Interviewer: The target is a tetratricopeptide repeat protein from Acidobacteriaceae, and the sequence shown may be one domain of it. The binder is a 63-residue minibinder.
Target: MTSESTLSLSSHQELSPLAGDASTSVLTRFVPTATSKQLFRMFRDPRVLEKEERADLVRELRSAVELAPAVAEVRVLFGMALCVDLQAQEALEQLRIAVEQAPDCFIARLKYGELLMRLRICGKAAEETHQAAKLAGSAAQSEMARRQATTIRTMMREGVERGGFKGLFPSWMTPKRRVRRSESVTALANSR
Starting binder: MLEDFFSKSEEEQRNILVGDFEDWEYDFVAIILPNPGPDTTLEELEEIADKFFKENLGDEDFF

The predicted pose of the binder on its target:
């Protein structure tokens, strides 16, 4: 007869700084320390990274994905860095793989849906965002997914009714105060 | 495909892929802290991220 879990009791002290461990576990296991600061700057403001910094970040995260190909969070980081480096096609592919390998990963679904939305593949963006909402494990995650779903619905309605991409990202979301409406519309509606 | 994306200027490509969507700090917490408590709000995530960045980036990045 096995006696089991008697000692399992709880060595909960061994886990004392869970918040600290949880907050850096992906970083400490799969992302080199030298890359961490560039990664933090990307999250803080992706526009401050110089071209060489973006290329370096992509290269380091590609290596990290190659070392841990099944870890969806690392692949999501890679996909985001690819977006910052303007490699939209590879970013789409990597985020698709992240969702394929970890279909229950909230952040993989959400970021894949977001990139699809940004590239105006709105039907699939809505589907992936809906799946992320079902996977949300907190009020914050639920709100992230709800905001994204609302944005996608607005894009779909505007595209159908007006035949263009306009007003979905109003000028007040840009750093510059836009005062020339017609010019603003032209810049966003870039003709194909 | 993505021909339309590649036909745009670099500035517009950046705006499409990473511009004007300031939820990336929320993404940071969602990736690094995969299990915030169920009642955690977006404002709390932002505060957690700001504290983490302050503690792990140099002063030149925070002021």
């Amino acid at each position: 007869m096995t006696s089991e879990s008697t000692l399992s009791l709880s060595s909960h002290q061994e886990l004392s700084p869970l918040a600290g461990d949880a907050s850096t576990s992906v970083l400490t296991r799969f992302v080199p320390t030298a890359t961490s600061k560039q990664l933090f700057r990307m999250f803080r403001d992706p526009r401050v990274l110089e071209k060489e910094e973006r290329a370096d970040l992509v290269r380091e995260l590609r290596s990290a994905v190659e070392l841990a190909p099944a870890v969806a969070e690392v692949r999501v980081l890679f996909g985001m860095a690819l977006c910052v480096d303007l490699q939209a096609q590879e970013a789409l592919e990597q985020l698709r793989i992240a969702v394929e390998q970890a279909p229950d990963c909230f952040i993989a679904r959400l970021k894949y849906g977001e990139l699809l939305m940004r590239l105006r593949i709105c039907g699939k963006a809505a589907e992936e965002t809906h799946q992320a909402a079902k996977l949300a494990g907190s009020a914050a995650q639920s709100e992230m997914a709800r905001r994204q779903a609302t944005t996608i619905r607005t894009m779909m309605r505007e595209g159908v009714e007006r035949g263009g991409f306009k007003g979905l990202f109003p000028s007040w979301m840009t750093p510059k105060r836009r005062v020339r409406r017609s010019e603003s519309v032209t810049a966003l509606a870039n003709s194909r | 495909m993505l021909e339309d994306f590649f036909s745009k200027s670099e500035e517009e490509q950046r705006n499409i892929l990473v511009g004007d969507f300031e939820d990336w700090e929320y993404d940071f917490v969602a990736i690094i802290l995969p299990n915030p408590g169920p009642d955690t709000t977006l404002e709390e995530l932002e505060e957690i991220a700001d504290k983490f960045f302050k503690e792990n980036l140099g002063d030149e990045d925070f002021f």
Every structure and every effect discussed here is computed by a model; none has been checked in the laboratory. The first trial puts valine in place of Ile32 and alanine in place of Leu33. What do the old residues do?

Designer: Ile32, on the binder's third helix, rests against the target's Ser23 and Leu27. Leu33, in the loop just after, touches the target's Ala22. With both swaps, predicted affinity hardly moves, so the parent sequence stays as it is. Val32 keeps Leu27 but loses Ser23, and Ala33 has no lasting contact. Both new side chains are still nonpolar, only smaller, which may be why so little changes.

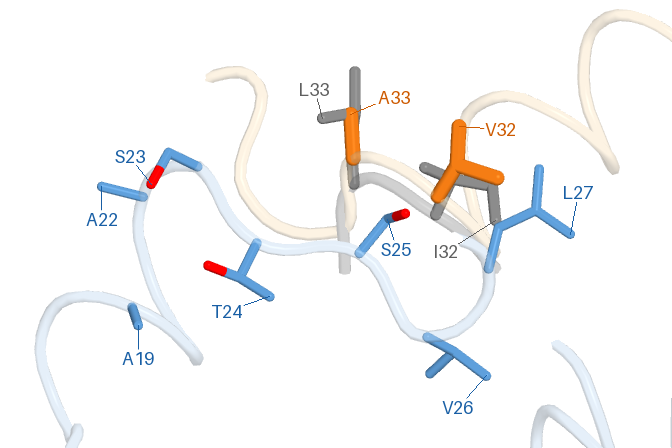
Valine in place of Ile32 and alanine in place of Leu33, with the old side chains gray, the new ones orange and target residues including Ala22, Ser23 and Leu27 blue. Throughout, dashed lines are the polar contacts of just the one model drawn; the text follows the consensus of the predictions, so the two can differ.

Interviewer: Next, isoleucine in place of Asp39 and methionine in place of Leu45.

Designer: Asp39 sits in the loop before helix 4 and only grazes the target's Ala139. Leu45, on helix 4, lies against the target's Ala140. The prediction is level with the parent sequence, which is kept. Met45 reaches the target's Met144 as well as Ala140, while Ile39 makes only slight contact. Two backbone hydrogen bonds disappear, from Pro38 to the target's Ala139 and from Thr40 to its Ala140. Gains and losses may simply offset each other.

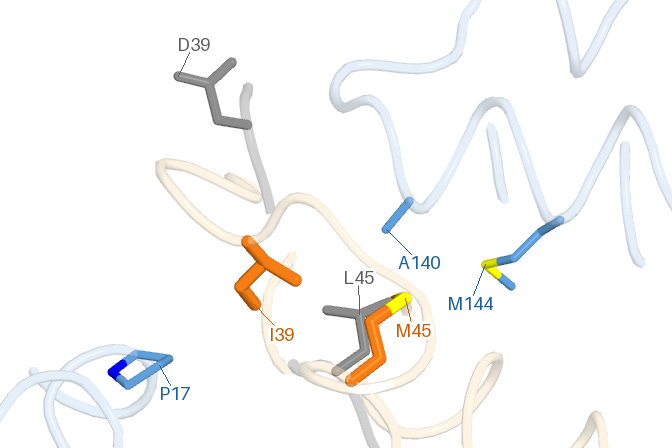
Methionine in place of Leu45 and isoleucine in place of Asp39, near the target's Pro17, Ala140 and Met144.

Interviewer: Now two acids: glutamate in place of Leu17 and aspartate in place of Phe52.

Designer: Leu17, on helix 2, nestles among the target's Cys83, Leu86 and Ala88. Phe52, on helix 4, lies against the target's Phe40. This variant is far less likely to bind, by the model, and the parent sequence stands. The model doesn't settle on a placement, so there are no new contacts to read. A likely reason is that both swaps put a negative charge where the surroundings are largely nonpolar, though the trial can't say which hurts more.

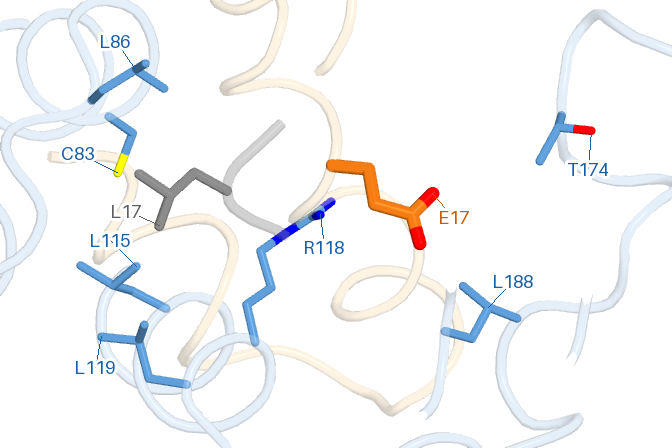
Glutamate in place of Leu17, laid onto the earlier design's pose, near the target's Cys83, Leu86 and Leu119.

Interviewer: What about phenylalanine in place of Glu12, with glutamate in place of Asp61?

Designer: Neither old residue has a lasting contact with the target. Predicted affinity stays about where it was, and the parent sequence is unchanged. Yet Phe12 now meets the target's Phe165, Gly167 and Leu168, and the binder's Asp4 hydrogen-bonds to the backbone of Phe165. Glu61 still touches nothing steadily. The contacts don't explain why this added surface earns nothing.

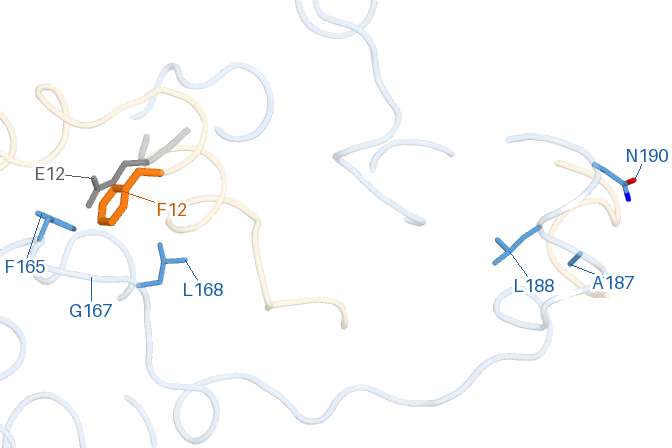
Phenylalanine in place of Glu12, near the target's Phe165, Gly167 and Leu168.

Interviewer: Then threonine in place of Lys8 and glutamine in place of Ile16.

Designer: Lys8 has no steady partner. Ile16, on helix 2, touches the target's Arg118 with its side chain and hydrogen-bonds to it through its backbone. Again the model sees no real difference, and neither swap is kept. The pose shifts: Thr8 meets the target's Phe165, and Gln16 turns to Phe165 and Phe169. Gln16 keeps the backbone bond to Arg118, which may help it stand in for isoleucine.

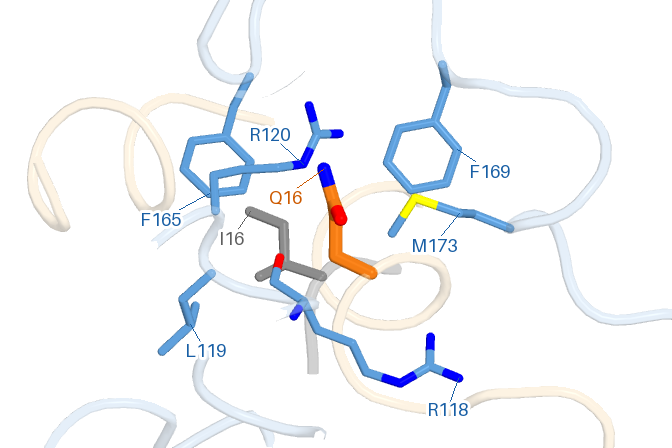
Glutamine in place of Ile16, near the target's Arg118, Phe165 and Phe169.

Interviewer: Serine in place of Asp27 comes next, again with methionine in place of Leu45.

Designer: Asp27, on helix 3, touches the target's Ile107 and forms a salt bridge with its Lys111, but it also sits close to Glu114, which carries the same charge. Leu45 still rests on Ala140. Here predicted affinity rises, and both swaps join the parent sequence. Ser27 hydrogen-bonds to Lys111, Met45 stays on Ala140, and after a shift in pose the binder's Glu46 forms a salt bridge with the target's Arg178. Losing the repulsion from Glu114 may outweigh losing the salt bridge. Methionine at 45 changed little in its earlier pairing, which hints at the serine without proving it.

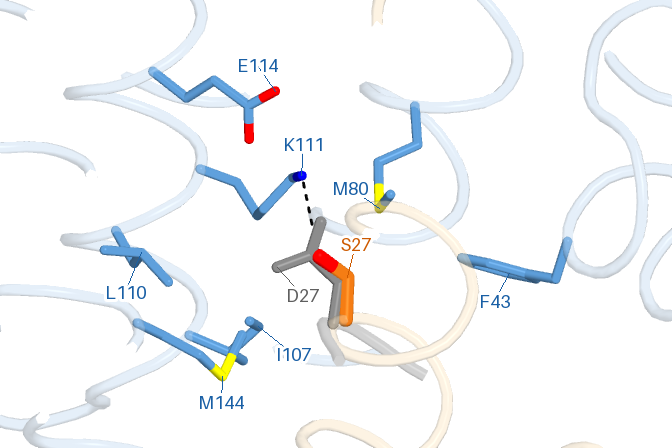
Serine in place of Asp27, near the target's Ile107, Lys111 and Glu114.

Interviewer: With those aboard, a triple: valine in place of Phe21, aspartate in place of Glu22 and lysine in place of Leu42.

Designer: Phe21, at the start of helix 3, touches the target's Asp45, Pro46 and Arg177. Glu22 has no steady contact. Leu42, at the start of helix 4, covers the target's Ala140, Glu143, Met144 and Arg147. Predicted affinity falls, so none of the three is kept. Val21 and Asp22 touch nothing steadily, and Lys42 holds only Glu143. The likely cost is lost nonpolar contact, but the blame can't be divided among the three.

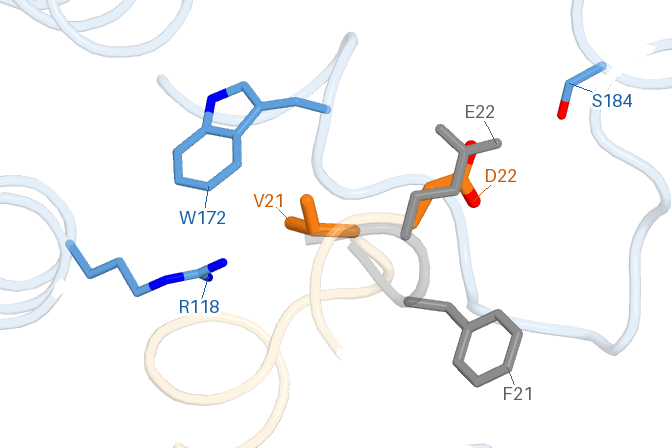
Valine in place of Phe21 and aspartate in place of Glu22, with the old binder laid onto the new pose, near the target's Arg118, Trp172 and Ser184.

Interviewer: Position 16 again: serine in place of Ile16, plus arginine in place of Glu22.

Designer: Ile16 still holds the target's Arg118 through both side chain and backbone, and Glu22 is still idle. By the model, this version is less likely to bind, and the parent sequence is retained. Ser16 merely brushes Arg118, without the backbone bond, and Arg22 finds no steady partner. The pose shifts, and the binder's Glu25 and Glu46 both lose salt bridges to the target's Arg178. Serine's small, polar side chain probably covers too little here, though Arg22 may share the blame.

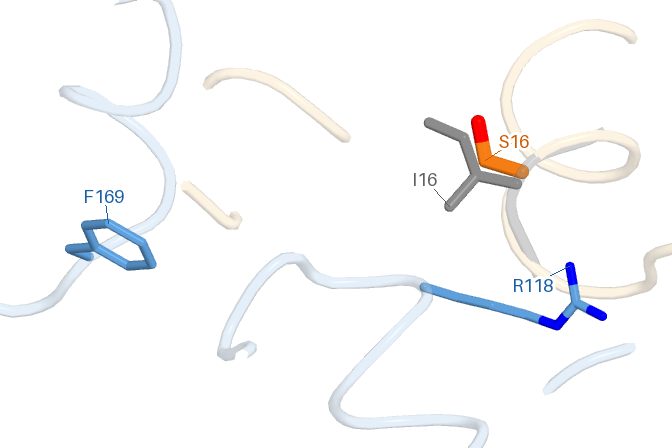
Serine in place of Ile16, near the target's Arg118 and Phe169.

Interviewer: Another triple: leucine in place of Phe28, valine in place of Thr40 and leucine in place of Phe62.

Designer: Phe28, on helix 3, touches the target's Leu27, Phe40 and Phe43. Thr40, in the loop before helix 4, shares a backbone hydrogen bond with the target's Ala140. Phe62, near the end of the chain, lies on Arg44. The model predicts tighter binding, and all three swaps enter the parent sequence. Leu28 keeps Phe40 and Phe43, Val40 bonds through its backbone to both Ala139 and Ala140, and Leu62 only skims Arg44. The salt bridges from Glu25 and Glu46 to Arg178 are gone, so the contacts don't clearly account for the gain.

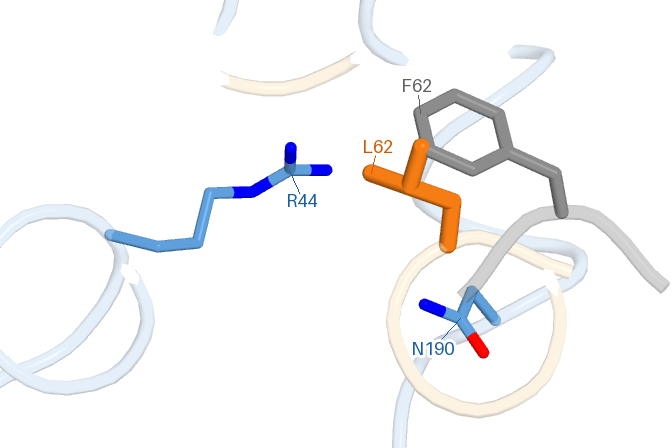
Leucine in place of Phe62, near the target's Arg44 and Asn190.

Interviewer: From that new parent sequence, serine in place of Asp59 and isoleucine in place of Leu62?

Designer: Asp59 touches nothing steadily, and Leu62 only skims the target's Arg44. The change in prediction is negligible, and the parent sequence carries on. Neither new residue makes a lasting contact, and the neighboring Asp61 loses its touch on the target's Arg41. These two positions probably matter little because they had so little contact to lose.

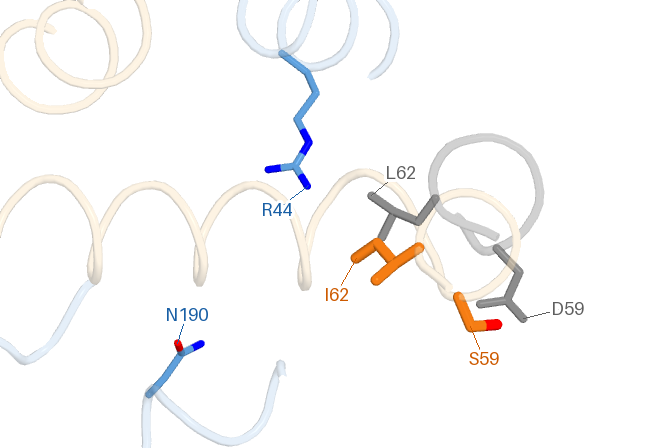
Isoleucine in place of Leu62 and serine in place of Asp59, near the target's Arg44 and Asn190.

Interviewer: Threonine in place of Ile16, with arginine in place of Ala30.

Designer: Ile16 now touches the target's Phe165 as well as Arg118, and keeps its backbone bond to Arg118. Ala30, on helix 3, fits against the target's Ile107. Predicted affinity falls sharply, and both swaps are dropped. Thr16 keeps only the backbone bond. Arg30 touches Ile107 and Gln141, but Pro34 loses its backbone bond to Gln141. A long, charged side chain may be a poor replacement for a small one beside Ile107, though threonine could contribute to the loss.

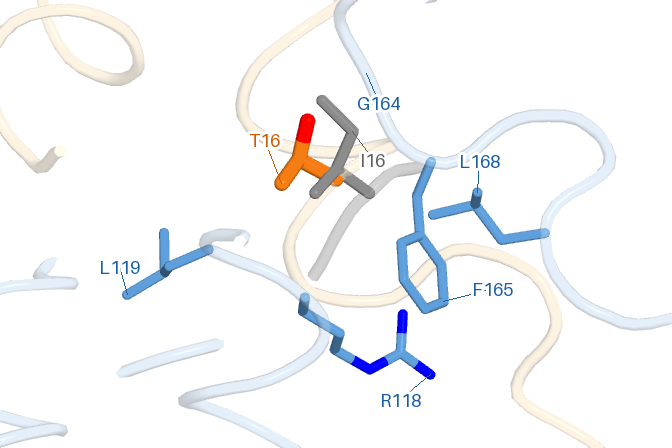
Threonine in place of Ile16, near the target's Arg118, Phe165 and Leu168.

Interviewer: Leucine in place of Phe5, and threonine back in place of Val40?

Designer: Phe5, on helix 1, lies on the target's Ala88 and Leu119. Val40 holds its backbone bonds to Ala139 and Ala140. The model rates the pair about equal to the parent sequence, which stays. Leu5 only brushes its neighbors, and Thr40 keeps the bond to Ala140 but not the one to Ala139. Leucine is still nonpolar and threonine is close to valine in size, which may explain the tolerance.

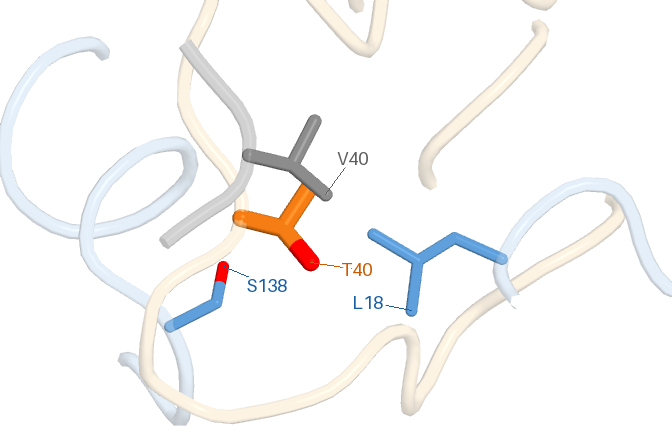
Threonine in place of Val40, near the target's Leu18 and Ser138.

Interviewer: Now leucine in place of Val18 and asparagine in place of Glu25.

Designer: Val18, in the loop after helix 2, touches the target's Pro46, Cys83 and Val84. Glu25, on helix 3, forms a salt bridge with the target's Arg180. Predicted affinity rises again, and both swaps are carried forward. Leu18 keeps Pro46 and Val84, while Asn25 trades the salt bridge for a hydrogen bond to Arg178. The pose shifts, and Asp4 now touches the target's Phe165 and Lys166. Leucine's larger nonpolar side chain may suit this pocket better, but the pair isn't separated.

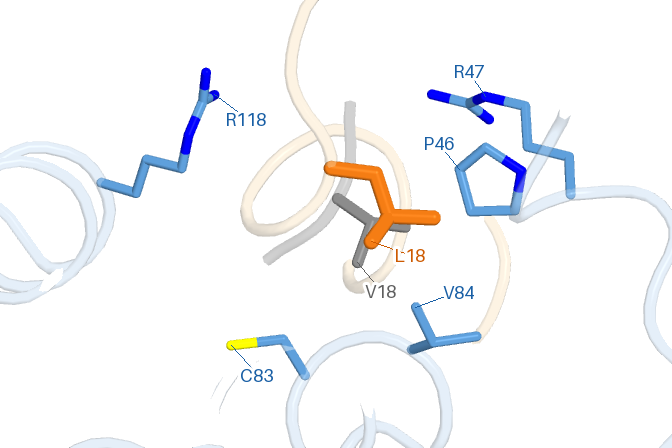
Leucine in place of Val18, near the target's Pro46, Cys83 and Val84.

Interviewer: Three more at once: glutamine in place of Asp20, leucine in place of Phe52 and phenylalanine in place of Leu57.

Designer: Asp20, in the loop before helix 3, hydrogen-bonds to the backbone of the target's Lys176. Phe52 lies on Phe40, and Leu57 touches Phe40, Arg41 and Arg44. The variant is much less likely to bind, by the model, and the parent sequence holds. Gln20 leaves Lys176 and only brushes Arg118, Leu52 barely meets Phe40, and Phe57 touches Lys37 and Phe40. Losing an aromatic partner for Phe40 at position 52 may be part of it, but three swaps share the result.

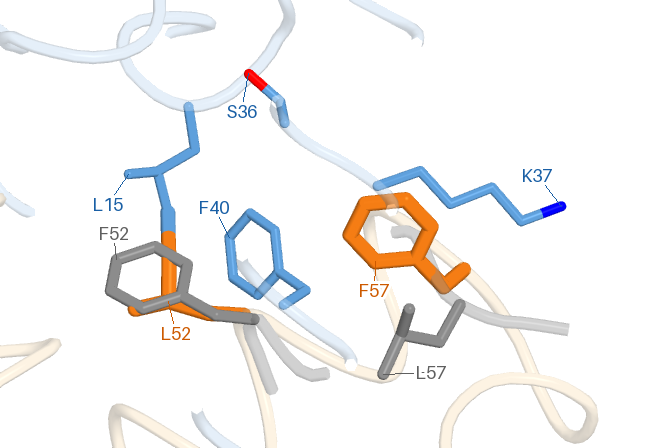
Phenylalanine in place of Leu57 and leucine in place of Phe52, with the old binder laid onto the new pose, near the target's Lys37 and Phe40.

Interviewer: Leucine in place of Val40 and valine in place of Leu42?

Designer: Val40 bonds through its backbone to Ala139 and Ala140, and Leu42 spans Ala140, Glu143, Met144 and Arg147. There is a steep drop in predicted affinity, so the parent sequence is untouched. Leu40 keeps both backbone bonds, but Val42 loses Met144 and Arg147. Valine is probably too short to cover what leucine covers, although Leu40 can't be ruled out.

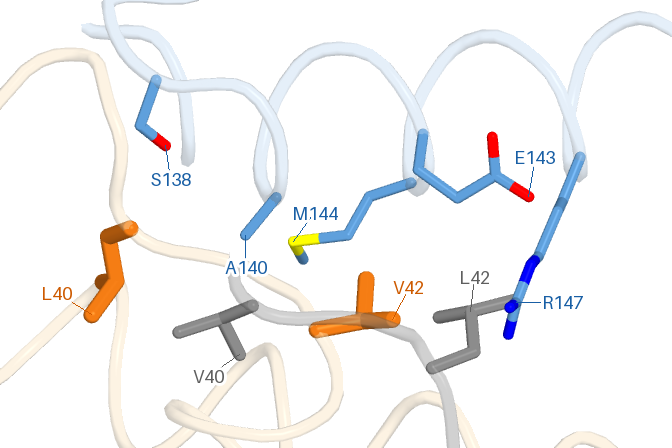
Valine in place of Leu42 and leucine in place of Val40, near the target's Ala140, Met144 and Arg147.

Interviewer: And leucine in place of Phe6, with glutamine in place of Asn56?

Designer: Phe6, on helix 1, just grazes the target's Leu86, Ala88 and Gln89, and Asn56, on helix 4, touches Phe40. Predicted affinity falls a long way, and neither swap is kept. Leu6 has no lasting contact, Gln56 still touches Phe40, and Asp4 loses Phe165 and Lys166. Such modest contact changes don't explain so large a fall.

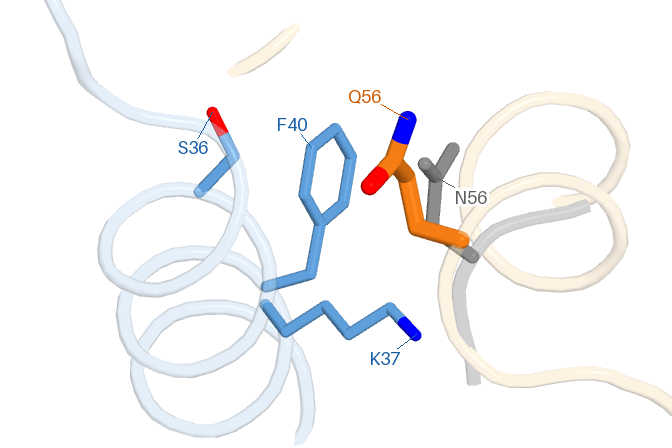
Glutamine in place of Asn56, near the target's Ser36, Lys37 and Phe40.

Interviewer: Which sequence comes out best overall?

Designer: The one from the trial with Leu18 and Asn25. It also carries Ser27, Leu28, Val40, Met45 and Leu62, and its predicted affinity is far above the starting design's.
Best binder: MLEDFFSKSEEEQRNILLGDFEDWNYSLVAIILPNPGPDVTLEEMEEIADKFFKENLGDEDLF

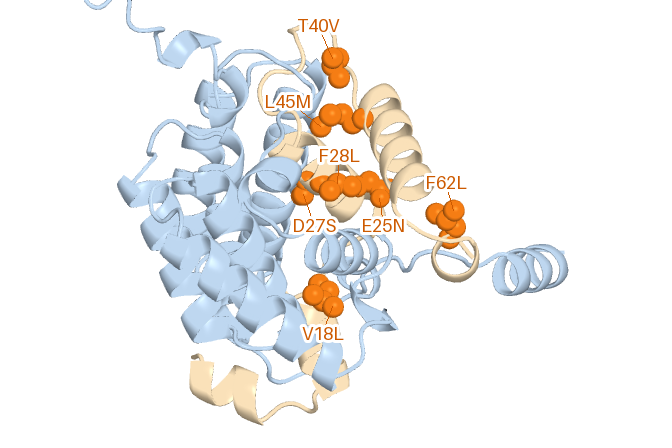
The whole complex, target pale blue and binder pale orange, with the side chains that differ from the start shown as orange spheres.

Interviewer: So what does this target want from a binder?

Designer: The predictions favor a nonpolar core. Trp24 sits among the target's Met42, Phe43, Pro46, Met80 and Val84, and Ile31 reaches Phe43, Glu73, Leu77 and Ile107; neither was varied. Leu17 and Phe52 look best left nonpolar, with an aromatic at 52 for Phe40, and leucine at 42 seems to beat lysine or valine. Each of those lessons comes from combined swaps, so some doubt remains.

At 16, isoleucine is the safest choice: glutamine costs nothing in its trial, while serine and threonine both appear in losing pairs. Leucine at 18 is favored, but not isolated. Position 30 probably wants something small, and position 27 a small polar residue that can bond to Lys111 without bringing a negative charge near Glu114. Around the target's Lys176 and Arg178, polar or acidic side chains such as Asp20, Glu22 and Asn25 find partners.

Positions 5 and 40 tolerate some change: leucine at 5, and threonine or valine at 40. What to avoid, on these predictions, is charge in the nonpolar core, shortened side chains at 42, and the assumption that more contacts always mean a better binder.